# Fitting a nanobody to a nucleoid-associated protein

The site on this nucleoid-associated protein, from a marine sediment metagenome, posed a mixed chemical problem. Leucines and a small glycine-alanine loop lay among acidic side chains, so a binder had to cover nonpolar surface while accommodating negative charge. All structures and binding effects described here were computed, not measured.

Target sequence: MNKKIVGESGAGLVKITLNYLGKAIQVEIDDLIFKETDKQLVSDLFVAALNNVFEKYDTIIKEQIAKTYGIGKNTSLPPLMPGTNGFKN

Starting nanobody: QVQLQESGGGLVQPGGSLRLSCAASGFTISNSLLRWYRQAPGEEREFVAFINRDGDYTNYADSVKGRFTISRDNGKNTLYLQMNSLKPEDTAVYFCVAISRRAQTSWGQGTQVTVSS

Numbering is sequential along each chain rather than by an antibody scheme. Every change was made in the binder, and each mutant was built on and compared with the reference, the best design up to that point.

## 1. Arg35Phe + Phe50Asn

Arg35 in CDR1 touched target Leu13 and formed a salt bridge with target Asp30, while Phe50 in CDR2 lay against target Leu32. Introducing both changes gave no real shift in predicted binding, and the starting design remained the reference. Each new side chain kept its leucine contact, suggesting that the salt bridge was dispensable here.

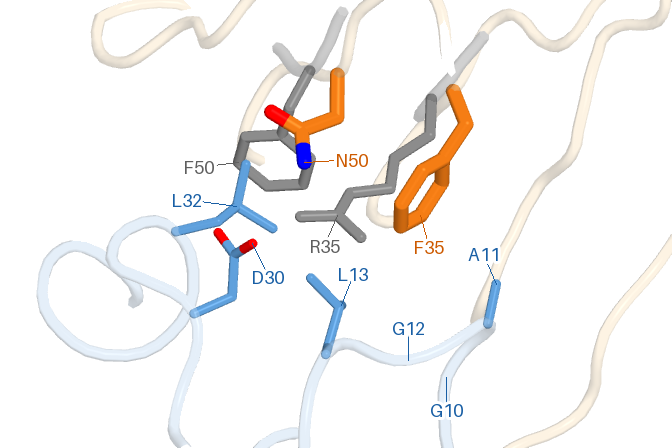
Arg35Phe + Phe50Asn near target Leu13, Asp30 and Leu32, with old side chains gray, new ones orange and target residues blue. Throughout, dashed lines are the polar contacts of just the one model drawn; the text follows the consensus of the predictions, so the two can differ.

## 2. Asn59Ile + Arg101Ile

Asn59 in CDR2 touched target Leu32. Arg101 in CDR3 paired with target Asp38 and rested on its neighbors Gln40 and Leu41. Carrying two isoleucines, the binder was predicted to bind worse than the reference. No reliable pose emerged, but losing the charge pair was a plausible cause.

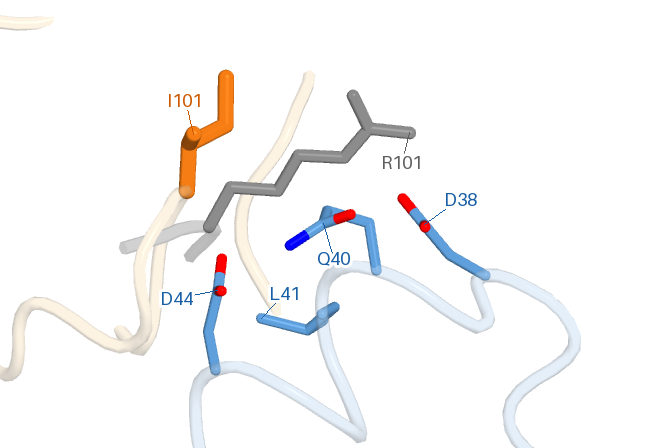
Arg101Ile beside target Asp38, Gln40 and Leu41.

## 3. Arg53Tyr + Asn59Gln

Arg53 in CDR2 formed salt bridges with target Glu36 and Asp38, and Asn59 met target Leu32. In this mutant, the modelled association was weaker. Its placement was uncertain, though a neutral tyrosine would be expected to suit that acidic loop less well.

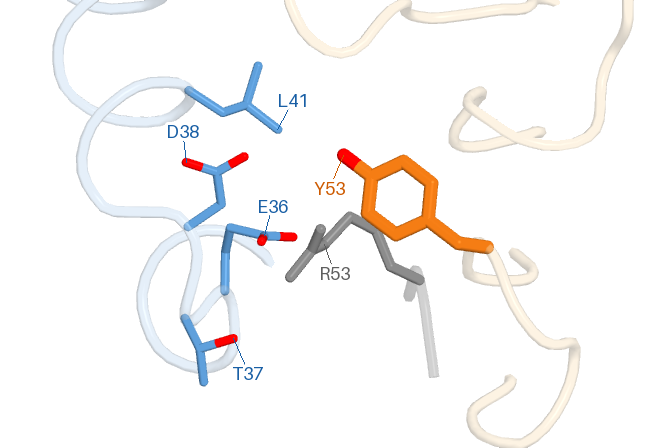
Arg53Tyr beside target Glu36 and Asp38.

## 4. Tyr57Arg + Arg102Ser

Tyr57 in CDR2 covered target Leu32 and Lys35, and the backbone of Arg102 in CDR3 hydrogen-bonded to target Asp44. Following these changes, the binder was predicted to bind far more weakly, with no dependable pose. Adding positive charge near the lysine and removing it near the aspartate may both have hurt.

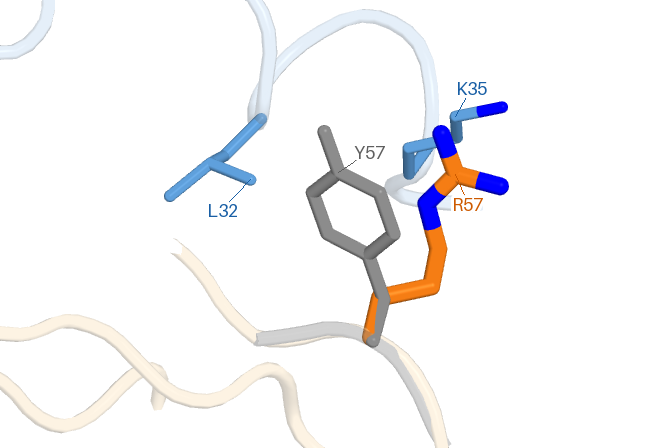
Tyr57Arg, overlaid on the earlier design's pose, near target Leu32 and Lys35.

## 5. Arg35Glu + Asn59Lys

Arg35 reached target Leu13 and Asp30, and Asn59 adjoined target Leu32. With glutamate and lysine in their places, predicted binding fell. The complex was poorly defined, but the glutamate could have been repelled by target Asp30.

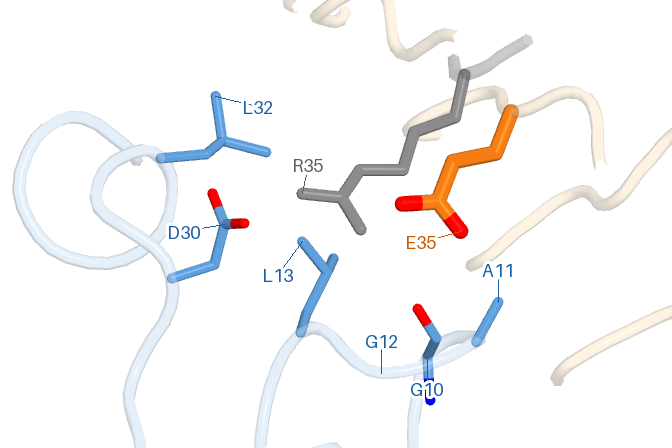
Arg35Glu near target Leu13 and Asp30.

## 6. Tyr57Ile + Arg102Leu

Tyr57 lay across target Leu32 and Lys35, while Arg102 met target Asp44 through its backbone. Introducing these aliphatic side chains brought a decline in predicted binding and left the pose unsettled. Leucine could still have offered the backbone bond, so the lost charge may have mattered.

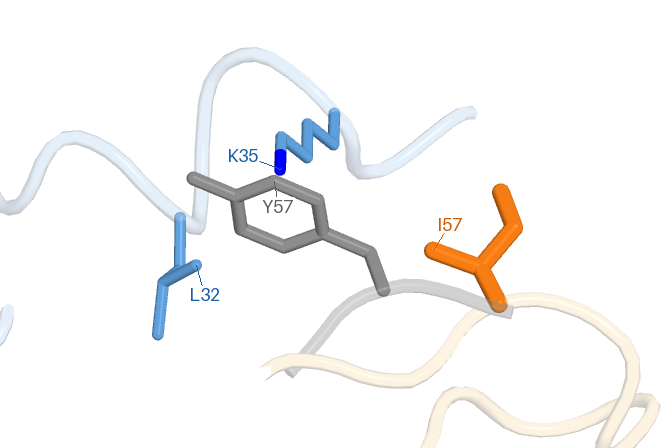
Tyr57Ile near target Leu32 and Lys35.

## 7. Arg53Leu + Thr105Tyr

Arg53 paired with target Glu36 and Asp38, whereas Thr105 in CDR3 only grazed target Gly10 and Ala11. Carrying both changes, the binder was expected to bind worse. It could not be placed reliably, and either the missing salt bridges or the added ring could have been responsible.

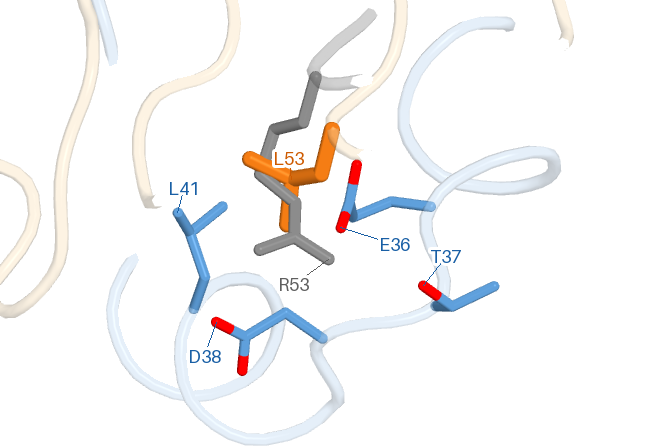
Arg53Leu beside target Glu36 and Asp38.

## 8. Ile99Leu + Ser100Ile

In CDR3, Ile99 sat against target Gly10, Leu13 and Leu45, and Ser100 brushed target Leu41. In this mutant, computed binding was weaker, with no trustworthy pose. The changes added nonpolar bulk, so a poor fit of shape was one possible explanation.

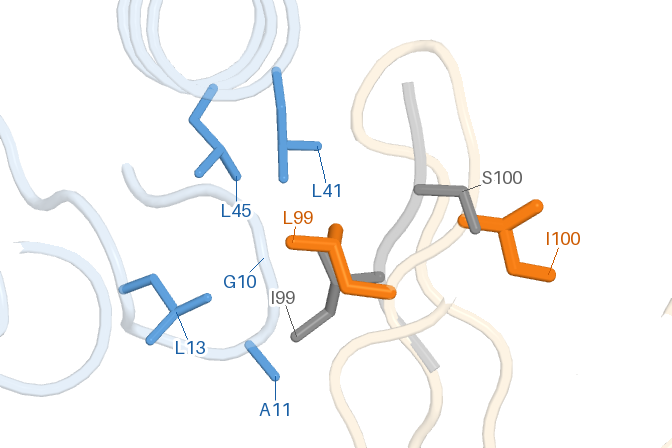
Ile99Leu + Ser100Ile near target Gly10, Leu13, Leu41 and Leu45.

## 9. Ile51Met + Ile99Ser

Ile51 in CDR2 had no consistent contact, while Ile99 touched target Gly10, Leu13 and Leu45. Following these changes, the binder was predicted to bind more strongly, and this mutant became the reference.

Met51 stayed clear of the target and Ser99 only skimmed it, but their neighbors rearranged. Binder Arg35 hydrogen-bonded to the backbone of target Gly10, binder Asn52 did so to that of target Lys35, and binder Leu33 reached target Leu13. Lost were the salt bridges to target Asp30 and Glu36 and the hydrogen bond from binder Tyr37 to target Ala11. The smaller serine may have let the binder reseat, although neither change was tested alone.

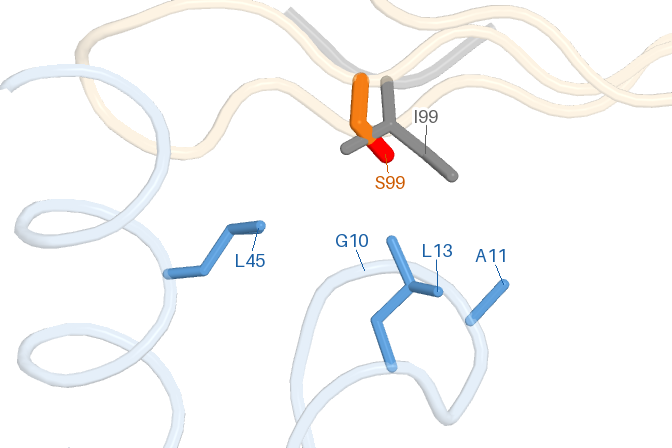
Ile99Ser near target Gly10, Leu13 and Leu45.

## 10. Arg35Asn + Val97Asn

Arg35 now bonded to the backbone of target Gly10 and touched target Leu13, while Val97 in CDR3 grazed target Ala11. With asparagines in place, predicted binding fell steeply. The pose was unresolved, but Asn35 was probably too short to do the arginine's work.

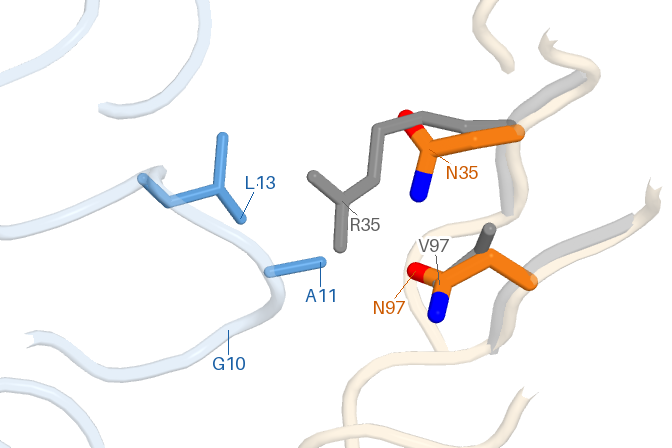
Arg35Asn + Val97Asn, overlaid on the earlier design's pose, near target Gly10, Ala11 and Leu13.

## 11. Leu33Asn + Arg35Ser

Leu33 in CDR1 contacted target Leu13, Glu36 and Leu41, and Arg35 engaged target Gly10 and Leu13. Introducing both changes produced a large decline in predicted binding and no credible pose. Small polar side chains likely left the target's leucines poorly covered.

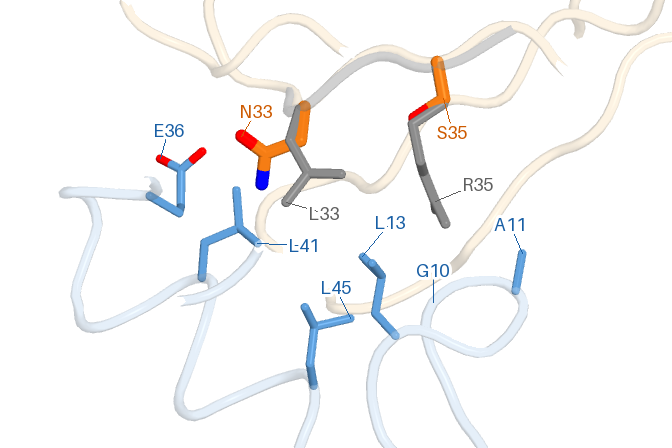
Leu33Asn + Arg35Ser, overlaid on the earlier design's pose, near target Gly10, Leu13 and Leu41.

## 12. Tyr57Trp + Arg102Lys

Tyr57 rested on target Lys35, and the Arg102 backbone bonded to target Asp44. Carrying these changes, the binder was predicted to bind worse. Trp57 added contact with target Leu32 and Lys102 kept the backbone bond, but binder Leu33 left target Leu13 and binder Asn52 lost its hydrogen bond. The larger ring may have displaced them, or lysine may have substituted poorly for arginine.

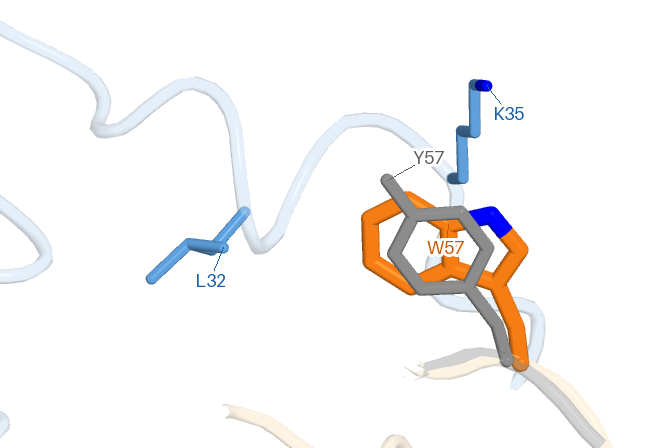
Tyr57Trp near target Leu32 and Lys35.

## 13. Ser100Met + Arg102Tyr

Ser100 brushed target Leu41, and Arg102 made its backbone bond to target Asp44. In this mutant, modelled binding was weaker. Both contacts survived, and binder Tyr37 regained its bond to target Ala11 while binder Leu33 lost target Leu13. The contacts did not clearly explain the decline.

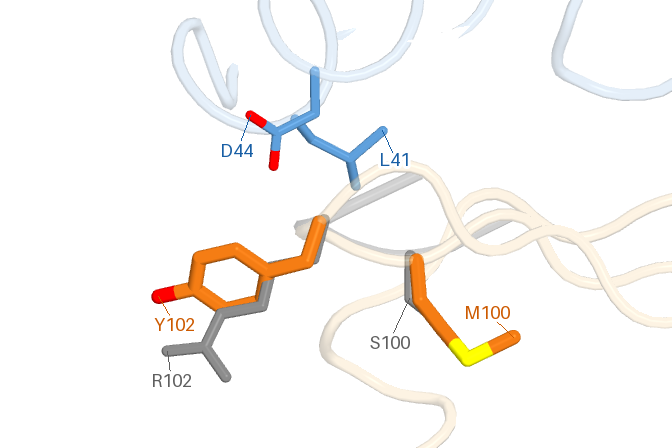
Ser100Met + Arg102Tyr near target Leu41 and Asp44.

## 14. Phe50Asn + Ser99Gln

Phe50 lay against target Leu32, and Ser99 skimmed target Gly10, Leu13 and Leu41. Following these changes, the binder was predicted to bind more strongly, and both were carried into a new reference.

Gln99 settled against target Leu13 and Leu45, and Asn50 still touched target Leu32. Binder Leu33 and Arg35 also reached that leucine, and Arg35 added a hydrogen bond to the backbone of target Ala11. Some contacts disappeared, including binder Phe47 with target Leu32 and binder Asp54 with target Thr37. Glutamine's methylenes plausibly restored packing while removal of the ring made room for CDR1, but the contributions could not be separated.

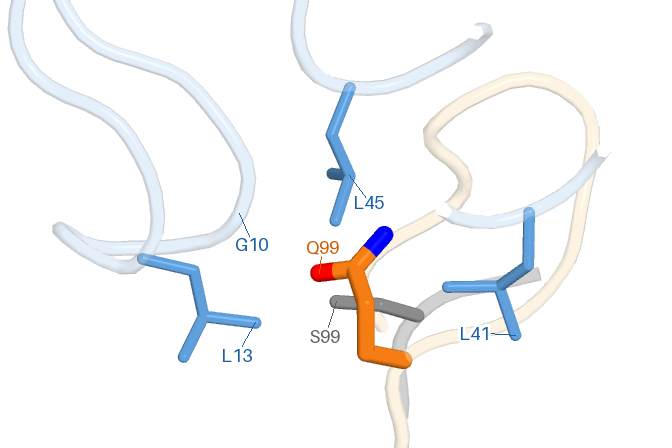
Ser99Gln near target Leu13 and Leu45.

## 15. Arg35Asn + Thr105Asp

Arg35 bonded to the backbone of target Gly10 and Ala11 and lay against target Leu13 and Leu32. Thr105 grazed the same glycine and alanine. With both changes in place, predicted binding fell sharply. Asn35 lost the hydrogen bonds and scarcely reached target Leu13, and binder Ala103 left target Leu45. Asp105 remained peripheral, making the shortened side chain at 35 the likelier cause, though the added negative charge could have contributed.

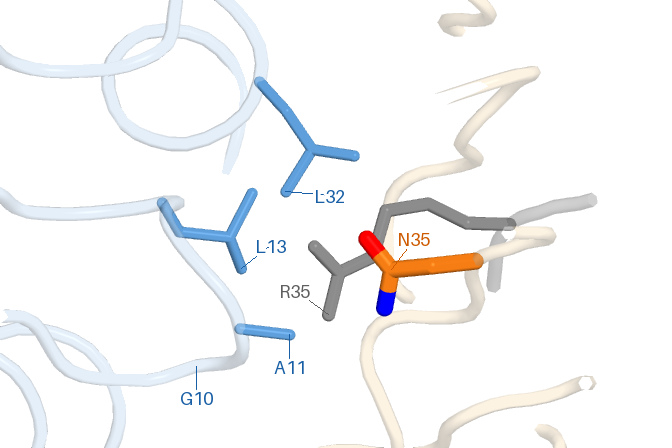
Arg35Asn near target Gly10, Ala11, Leu13 and Leu32.

## 16. Asn31Tyr + Tyr57Asn

Asn31 in CDR1 brushed target Leu41, and Tyr57 covered target Leu32 and Lys35. Introducing both changes gave no clear shift in predicted binding, so the reference stood. Tyr31 stayed marginal, Asn57 had no lasting contact, and hydrogen bonds to target Lys35 and Glu36 disappeared. The ring at 57 appeared dispensable in this setting.

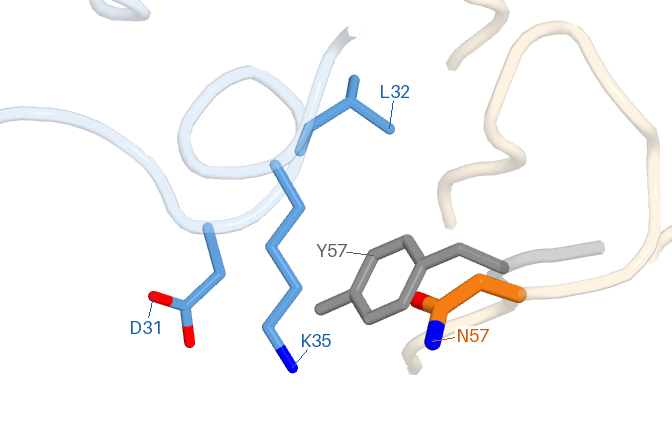
Tyr57Asn near target Leu32 and Lys35.

## 17. Arg35Tyr + Arg53Tyr

Arg35 engaged target Gly10, Ala11, Leu13 and Leu32, while Arg53 touched target Asp38 and formed a salt bridge with target Glu36. Carrying two tyrosines, the binder was predicted to bind far worse. Tyr35 kept the hydrogen bond to target Gly10 but lost the one to Ala11 and the Leu32 contact. Tyr53 stayed against the acidic loop without a salt bridge, and CDR3 lost some leucine packing. Retaining contact apparently did not replace the arginines' charge and hydrogen bonding.

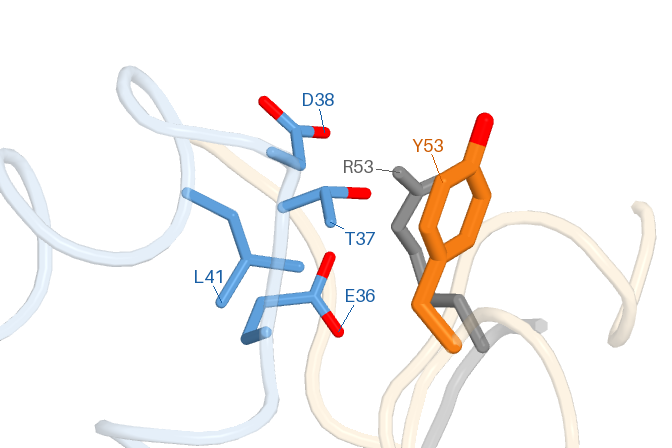
Arg53Tyr beside target Glu36 and Asp38.

## 18. Met51Ile + Tyr57Phe

Met51 by now grazed target Leu32, and Tyr57 covered target Leu32 and Lys35. In this mutant, predicted binding was about as strong as in the reference, which was retained. Ile51 stayed peripheral and Phe57 added contact with target Asp31, while hydrogen bonds to target Lys35 and Glu36 lapsed. Neither the methionine nor the hydroxyl seemed essential.

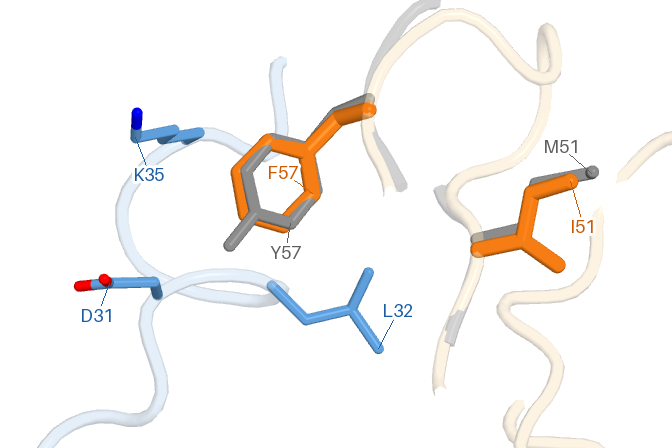
Met51Ile + Tyr57Phe near target Asp31, Leu32 and Lys35.

## 19. Gln99Trp + Ser100Phe

Gln99 lay against target Leu13 and Leu45, and Ser100 brushed target Leu41. Following these changes, the binder was predicted to bind much more weakly. No reliable pose was found, but adjacent large rings probably crowded the interface.

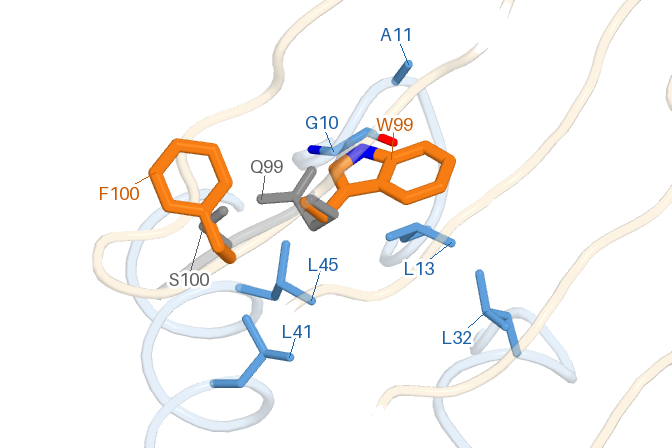
Gln99Trp + Ser100Phe near target Leu13, Leu41 and Leu45.

## The final design and what the target favored

The best design was mutant 14, which differed from the start by Phe50Asn + Ile51Met + Ile99Gln. It was predicted to bind far better than the starting nanobody, with moderate confidence in the modelled interface.

Final sequence: QVQLQESGGGLVQPGGSLRLSCAASGFTISNSLLRWYRQAPGEEREFVANMNRDGDYTNYADSVKGRFTISRDNGKNTLYLQMNSLKPEDTAVYFCVAQSRRAQTSWGQGTQVTVSS

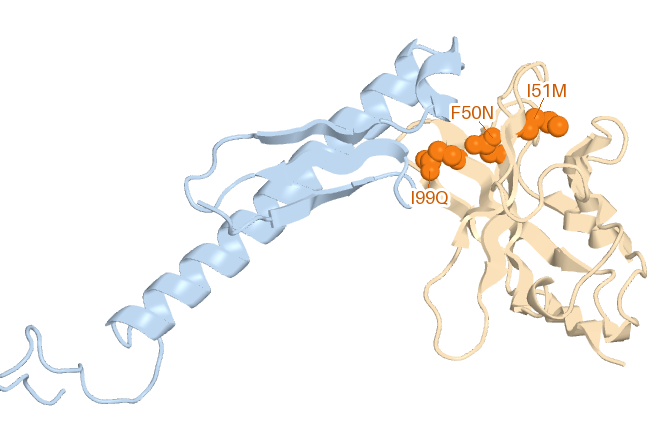
The final complex, with the target pale blue, the binder pale orange and side chains that differ from the start as orange spheres.

Because changes came in pairs, preferences at single positions remained inferences. The predictions favored arginine at binder position 35, long enough to lie against target Leu13 and Leu32 while hydrogen-bonding to the Gly10-Ala11 backbone. Phenylalanine was tolerated there in an early mutant, whereas short or acidic replacements accompanied losses. The predictions also favored keeping binder Arg53 and Arg101 against target Glu36 and Asp38, and binder Arg102 by target Asp44, where even the mutant with lysine fared worse.

Over the target's leucines, the preferred binder combined nonpolar Leu33 and Ala103 with modestly sized polar Asn50 and Gln99, while its framework residues Tyr37 and Trp107 met target Ala11. Binder positions 31, 51 and 57 allowed some variation. The predictions argued against a positive charge at 57, bulky side chains at 99 and 100, replacing Asn59 or Thr105, and giving up arginines near the acidic residues for extra nonpolar surface.